Scientist: The target is the tRNA threonylcarbamoyladenosine biosynthesis protein TsaE from Silvanigrellales.

Target sequence: MSEINNFKLNFEKLMSQNPNDSLAEINLSFHEIPEFAKIICANLEPGDWLFLDGDLGSGKTAFTKELSISLGANEFSTSPTFSILNSELLNPLKGIKNSKILKLIHLDLYRLKNGKELIYLGLENEFNLNSSICVFEWPYNVEEEDFETLFKVTKCSRPKRIIEILINLNSDSSSRNYTVKKIL

Starting minibinder: MSEDERRRRADRRFVMYILWGGNLPDPEIRARFRAIVERRRREDPDPESARRLLRLAQEALARYEARRR

Modelled complex:
């Protein structure tokens, strides 16, 4: 009865419900991020958005890399069209499950000068409800209105679900608390 | 990052959770949302910012009620 098995069960329950105040929580060391990413990956579907929030050095980018590996990322996939928005083609047969997720779109909103610039990143051309997911680092650097403008002005699809992962450094400095909620 | 910026990010997180998660009917959550609207009215250089937030809340409530069908 491991702590990670308890998290997996709680996360699976969370994902089967409508959004509410429920959460799934776990404390992890850096070495445990790959297993955590596999658990998250097993419950993702096309049209999902992940909101990753945490201070600099919290491991958001490391988590995103492990998630992409779990989804079947090609190690030679290099397609840096935008510095803030990067997309990566996936091969689901190489991942931990045969998902229908063919593309991971990674956005680092820490680098966005003004939230109003969200609509110029081209997300509407990259995000497809049937075949892709998005991962946003620093999602709360923009306002809710900037996302609503994205949907209305560019006709970017609204996500099917939004999963929030908060990463906070624990007082022992060697582990981090991961709090997972379903926002949408 | 300043204390004010940290608070504003926390406010945005709360607003997004409420607007997209649909928990507006709860009186305590509505009171907290109302306080954020008032703060935005006082502090945001754009005088229309609070009005747009209220419109987004009305649209979110409409989506929430539609989902109950």

All structures and outcomes here are computed predictions, untested by experiment.

Binder Arg13 rests on target Tyr140 and pairs with Glu164, close to Lys181. Binder Met16 lies against target Tyr140, Glu143, Glu144 and Phe147, while binder Arg34 makes no lasting contact. Is binding enhanced by the variant with Arg13Lys, Met16Phe and Arg34Lys?

Colleague: No, predicted binding is diminished, so the starting design remains the incumbent, the best so far. Lys13 pairs with target Asp53 and Glu164. Phe16 reaches target Phe51, which binder Trp20 no longer touches. The rings may compete for room, but no single swap can be blamed.

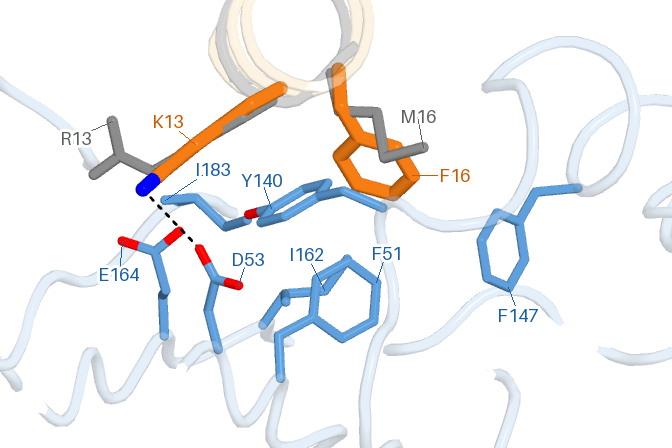
Met16Phe and Arg13Lys near target Phe51, Asp53, Tyr140 and Glu164, with old side chains gray, new ones orange and target residues blue. Throughout, dashed lines are the polar contacts of just the one model drawn; the description keeps to bonds found in a majority of the models.

Scientist: Binder Leu19 touches target Glu144, and binder Arg40 and Arg52 form salt bridges with target Glu143 and Glu145, respectively. Could Leu19Arg, Arg40Leu and Arg52Tyr weaken the interaction?

Colleague: Yes, they are predicted to weaken it greatly. No reliable bound arrangement emerges. Losing the bridges to this acidic stretch is a plausible cause, though the swaps come together.

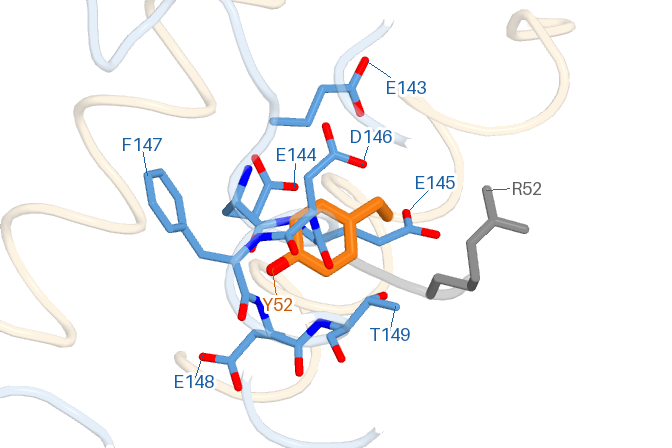
Arg52Tyr, overlaid on the earlier pose, near target Glu143, Glu144, Glu145 and Glu148.

Scientist: Take just binder Arg40, the partner of target Glu143. Choose one label for Arg40Thr: beneficial, detrimental or neutral.

Colleague: Detrimental, and severely so in the prediction. The binder's placement becomes uncertain. Threonine is short and uncharged, so the result suggests that arginine's reach to that glutamate matters.

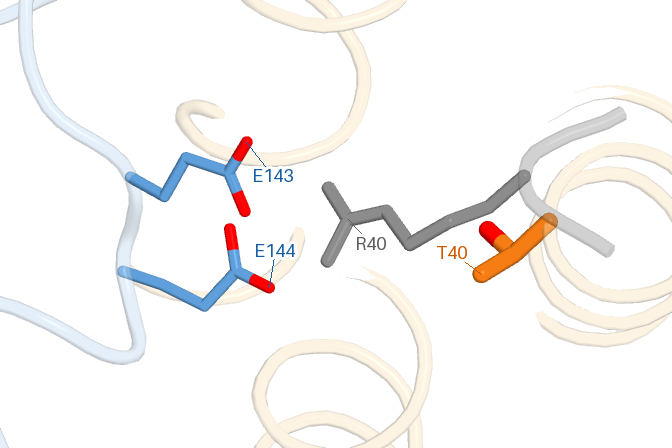
Arg40Thr, overlaid on the earlier pose, beside target Glu143 and Glu144.

Scientist: Binder Arg32, in the second helix, has no persistent contact with the target. Does Arg32Lys impair binding?

Colleague: No, it improves predicted binding, and this variant becomes the incumbent. Lysine makes no lasting contact either, so the contacts don't explain the gain.

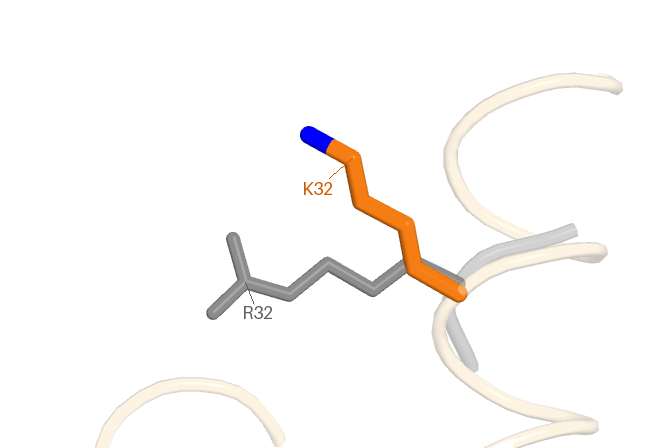
Arg32Lys, with no target residue near enough to draw.

Scientist: Binder Trp20, in the first helix, sits against target Phe51, Phe147 and Ile162 and hydrogen-bonds to Glu148. What happens to binding if we go with Trp20Phe?

Colleague: It is predicted to improve, and Phe20 joins Lys32 in the incumbent. The hydrogen bond goes, but the ring keeps those hydrophobic partners and adds target Phe151. Binder Arg12 also gains a salt bridge to target Glu143. A smaller, wholly nonpolar ring probably fits this patch better.

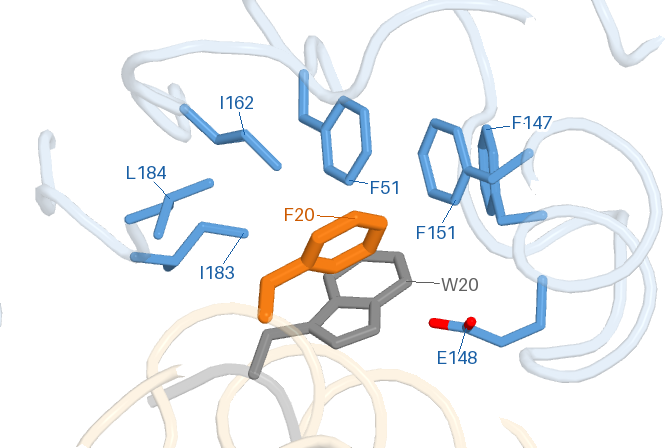
Trp20Phe among target Phe51, Phe147, Phe151 and Ile162.

Scientist: Binder Ala57, in the third helix, doesn't engage the target. Which better describes the Ala57Gly variant: a stronger binder than the incumbent, or a weaker one?

Colleague: A weaker one, as modelled. Glycine adds no target contact. Its flexibility makes helices costlier to form, so the loss may come through the binder's own fold.

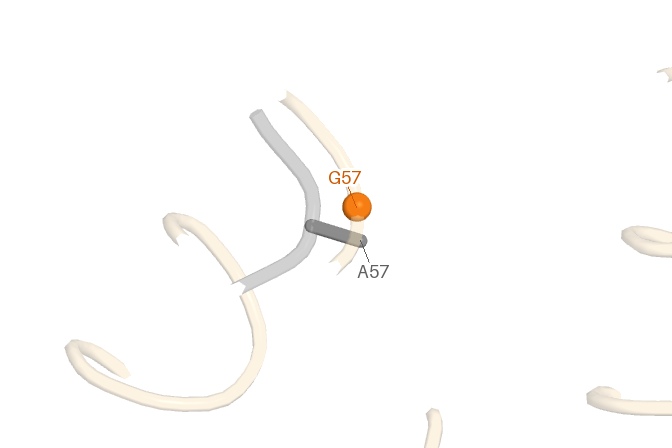
Ala57Gly, with no target residue within drawing range.

Scientist: Binder Leu56 leans on target Glu145 and Glu148. Is binding enhanced by the Leu56Tyr variant?

Colleague: No, predicted binding is essentially unaltered, so leucine stays. Tyrosine also touches target Glu144 and hydrogen-bonds to Glu145. Such a bond may do little more than replace one with water.

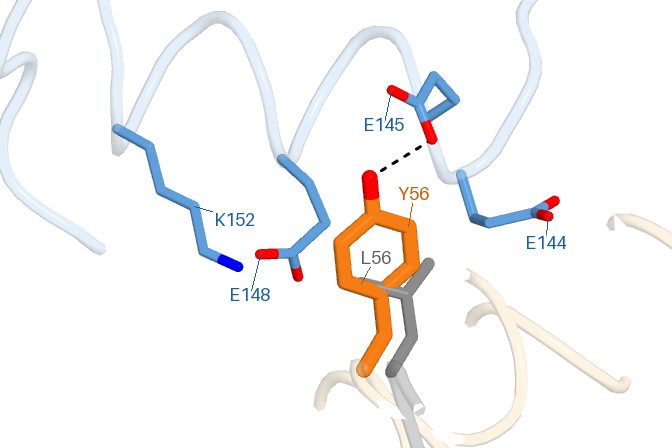
Leu56Tyr beside target Glu144, Glu145, Glu148 and Lys152.

Scientist: Binder Arg12 hydrogen-bonds to the backbone of target Tyr140 and pairs with Glu143. Could Arg12Phe weaken the interaction?

Colleague: Yes, it is expected to weaken it. The ring lies against target Tyr140, Glu143, Glu144 and Phe147, but the binder shifts, and its Arg13 loses packing with target Tyr140 and Leu166. The new packing apparently cannot replace polar links that help position the helix.

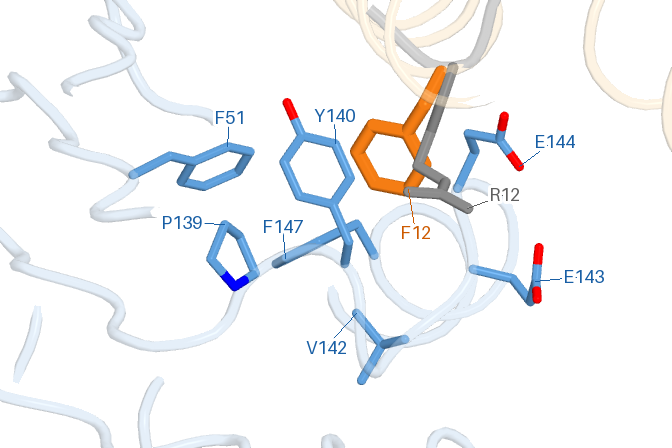
Arg12Phe near target Tyr140, Glu143, Glu144 and Phe147, with the old binder overlaid on the new pose.

Scientist: Binder Arg13 lies against target Tyr140 and Leu166 while bridging to Glu164. Is Arg13Glu beneficial, detrimental or neutral?

Colleague: Strongly detrimental, by prediction, and the binder has no dependable placement. Reversing the charge would put a carboxylate near target Glu164 and Asp53, probably turning attraction into repulsion.

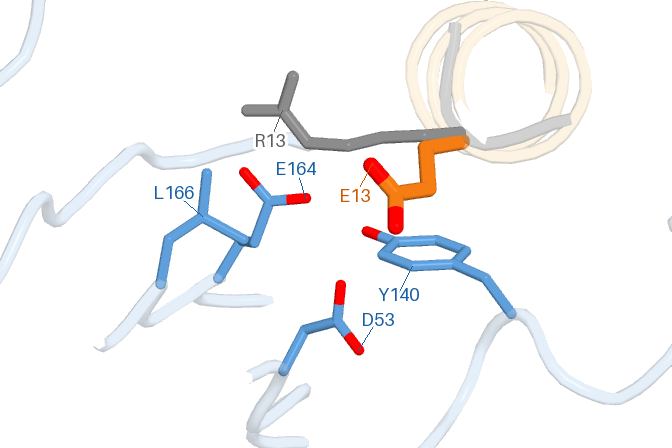
Arg13Glu, overlaid on the earlier pose, near target Asp53, Tyr140, Glu164 and Leu166.

Scientist: Binder Arg9 pairs with target Asp53 and rests on Trp138. Binder Val15 touches target Glu144, and binder Ile29 just grazes target Asp21. Do Arg9Asp, Val15Leu and Ile29Leu impair binding?

Colleague: Yes, predicted binding is badly impaired, and the complex is too uncertain to read contacts from. An aspartate facing target Asp53 is the natural suspect, although its effect can't be separated from the others.

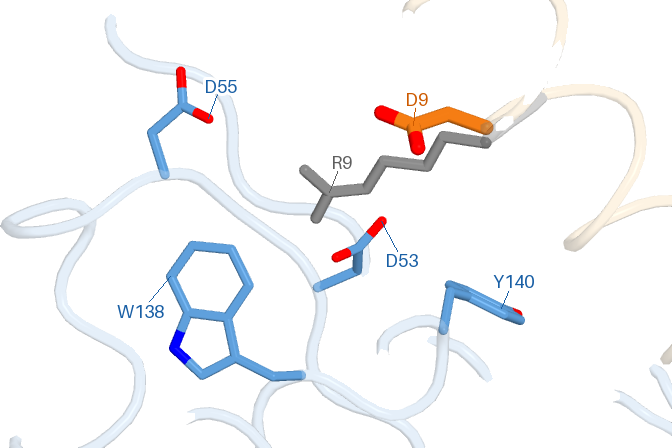
Arg9Asp near target Asp53, Asp55, Trp138 and Tyr140.

Scientist: Binder Phe20 nestles among target Phe51, Phe147, Phe151 and Ile162. What happens to binding with Phe20Tyr?

Colleague: It gets much weaker in the prediction. Tyrosine touches target Ile162 and Leu184 but loses the phenylalanines. Burying its hydroxyl there is probably costly. Tryptophan also carries a polar group, but that residue finds a hydrogen-bond partner in target Glu148.

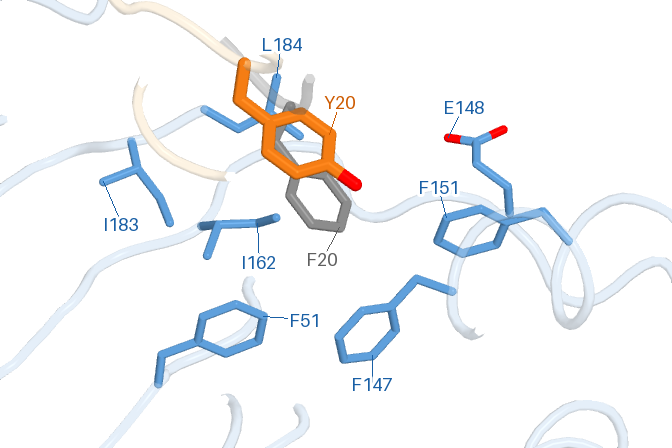
Phe20Tyr with target Phe51, Phe147, Phe151, Ile162 and Leu184.

Scientist: Back to binder Leu56, against target Glu145 and Glu148. Is the Leu56Phe variant a stronger binder than the incumbent, or a weaker one?

Colleague: Neither; it is predicted to bind equivalently, and leucine is kept. Like tyrosine, phenylalanine extends to target Glu144. This acidic surface seems to accept a larger side chain without rewarding it.

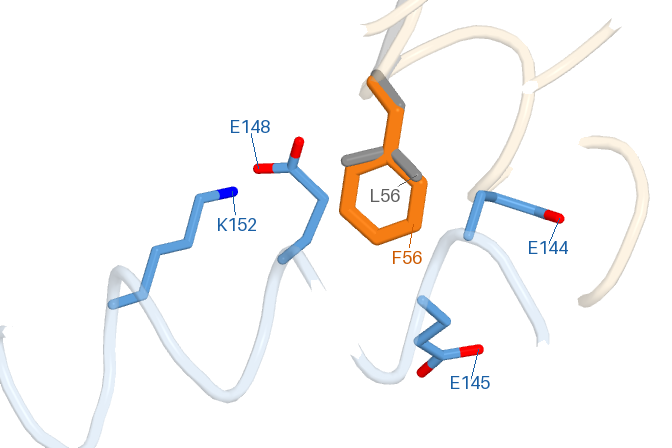
Leu56Phe beside target Glu144, Glu145, Glu148 and Lys152.

Scientist: Binder Tyr17 hydrogen-bonds to target Asp21 and the Asn20 backbone, and lies against Lys181 and Ile183. Binder Arg63 pairs with target Glu148 and touches the like-charged Arg158, while binder Arg67 brushes target Leu184. Is binding enhanced by Tyr17Glu, Arg63His and Arg67Lys?

Colleague: No, predicted binding is greatly diminished. Glu17 pairs with target Lys181, but loses the hydrogen bonds and sits near target Asp21. Binder His63 and Lys67 make no lasting contact. Repulsion and lost polar links may both contribute.

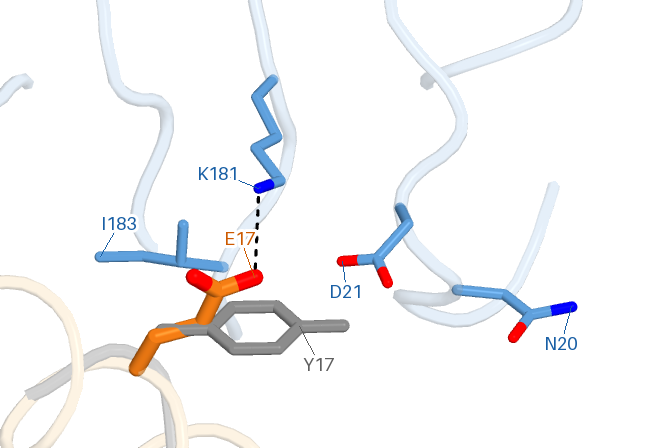
Tyr17Glu near target Asn20, Asp21, Lys181 and Ile183.

Scientist: Binder Arg13 and Arg63 bridge to target Glu164 and Glu148, respectively, and binder Leu53 touches target Glu144. Could Arg13Val, Leu53Asn and Arg63Lys weaken the interaction?

Colleague: Yes, a large loss is predicted, with no trustworthy bound structure. Valine cannot make the bridge to target Glu164, and asparagine may unsettle the binder's third helix. Each swap's share is unknown.

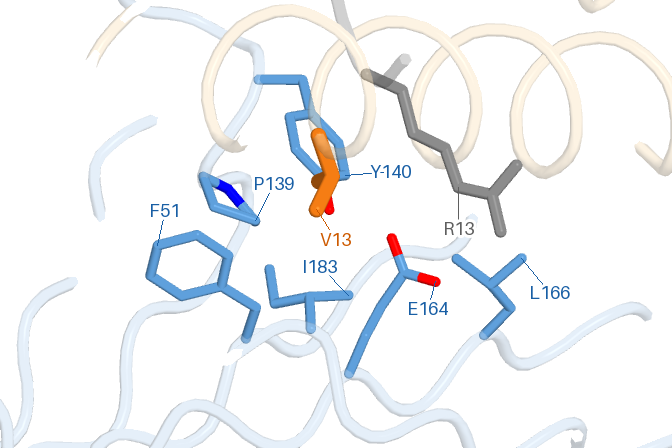
Arg13Val, overlaid on the earlier pose, near target Tyr140, Glu164 and Leu166.

Scientist: Binder Val15 touches target Glu144, binder Tyr17 bonds to target Asn20 and Asp21, and binder Glu65 has no regular target partner. Choose a label for Val15Ala, Tyr17His and Glu65Leu together: beneficial, detrimental or neutral.

Colleague: Beneficial, by prediction, so all three enter the incumbent. His17 gives up target Asp21, retains links to Asn20 and Ile183, and gains hydrogen bonds to Tyr140 and Glu164. Ala15 still touches target Glu144, and Leu65 stays off the interface. The new bonds may help, as may alanine's preference for helices, but no swap is isolated.

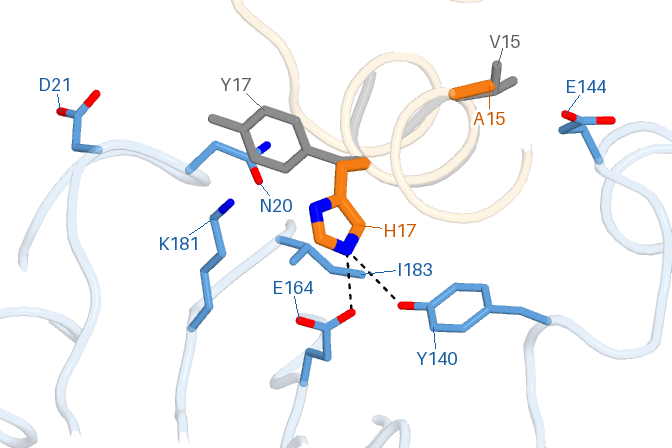
Tyr17His and Val15Ala near target Asn20, Tyr140, Glu144, Glu164 and Ile183.

Scientist: Binder Ile29 now has no consistent contact with the target. Does Ile29Val impair binding?

Colleague: No, predicted binding is left intact, and the incumbent stands. Valine doesn't engage the target either, so trimming a carbon here seems to matter little.

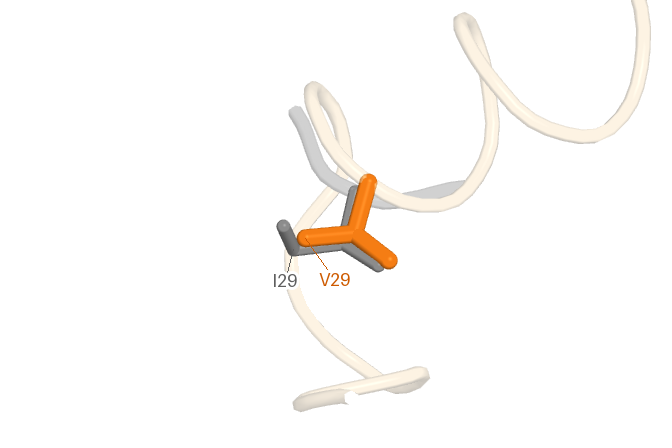
Ile29Val, with no target residue close enough to show.

Scientist: Binder Glu3, Phe14 and Ile18 lie in the first helix without steadily touching the target. What happens if we go with Glu3Ala, Phe14Glu and Ile18Val?

Colleague: Computed binding gets far weaker, and the binder can't be placed reliably. Target contacts don't explain this. Perhaps Phe14 and Ile18 support the binder's core, which a charge and a smaller side chain would disturb.

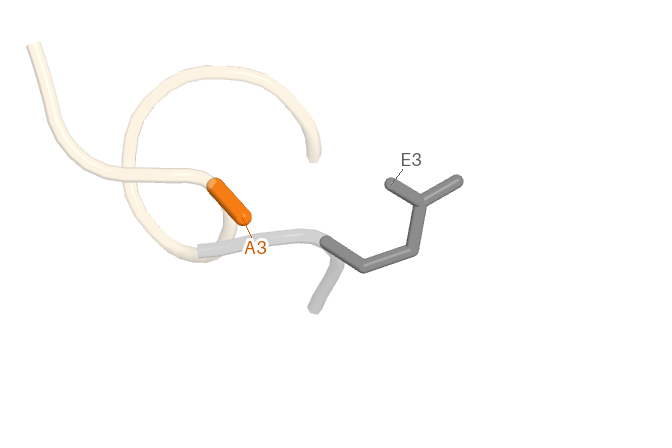
Glu3Ala, with no target residue in drawing range.

Scientist: Binder Arg34, in the second helix, also lacks a stable target partner. Is the Arg34Asp variant a stronger binder than the incumbent, or a weaker one?

Colleague: Neither; it is expected to bind about equally, so arginine stays. Aspartate likewise makes no lasting contact, which probably explains why this charge reversal is tolerated.

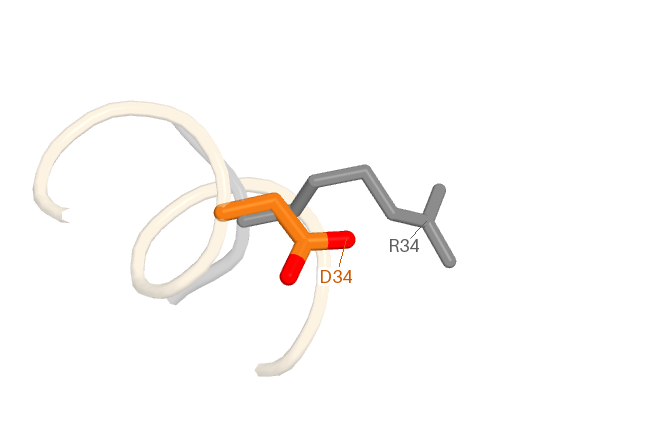
Arg34Asp, with no target residue near enough to appear.

Scientist: Which design comes out best overall?

Colleague: The one with Val15Ala, Tyr17His, Trp20Phe, Arg32Lys and Glu65Leu, which is predicted to bind far better than the start.

Final sequence: MSEDERRRRADRRFAMHILFGGNLPDPEIRAKFRAIVERRRREDPDPESARRLLRLAQEALARYLARRR

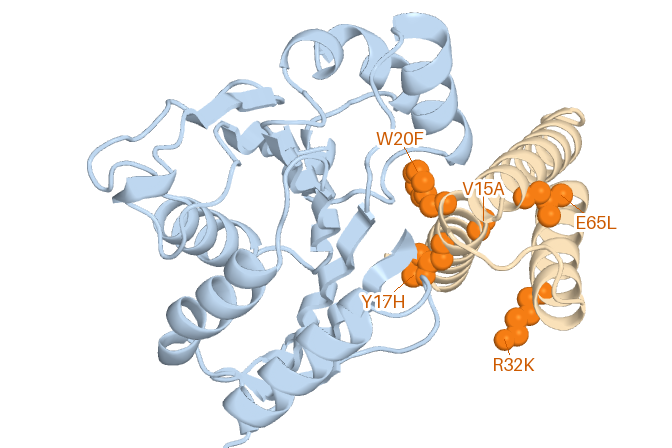
The final complex, with the target pale blue, the binder pale orange and side chains that differ from the start as orange spheres.

Scientist: What does this target want from a binder?

Colleague: The predictions favor a nonpolar anchor supported by positive charges. On the binder's first helix, position 20 does best with phenylalanine, ahead of tryptophan and far ahead of tyrosine, against target Phe51, Phe147, Phe151 and Ile162. Nearby, the binder's flexible Met16 covers target Tyr140 and Phe147. Binder His17 supplies hydrogen bonds, though its benefit is seen only alongside other swaps.

The favored design keeps binder Arg9, Arg12, Arg13, Arg40, Arg52 and Arg63 facing target acids: Asp53, Glu164 and the stretch from Glu143 to Glu148. Single swaps support arginine at 12, 13 and 40, while the case for the rest comes from combined variants.

The predictions argue against removing or reversing those charges, adding a hydroxyl to the anchor ring, or putting glycine at binder position 57. Larger rings at binder position 56 add contacts without predicted gain, and hydrophobic residues that may support the fold deserve caution even when they don't touch the target.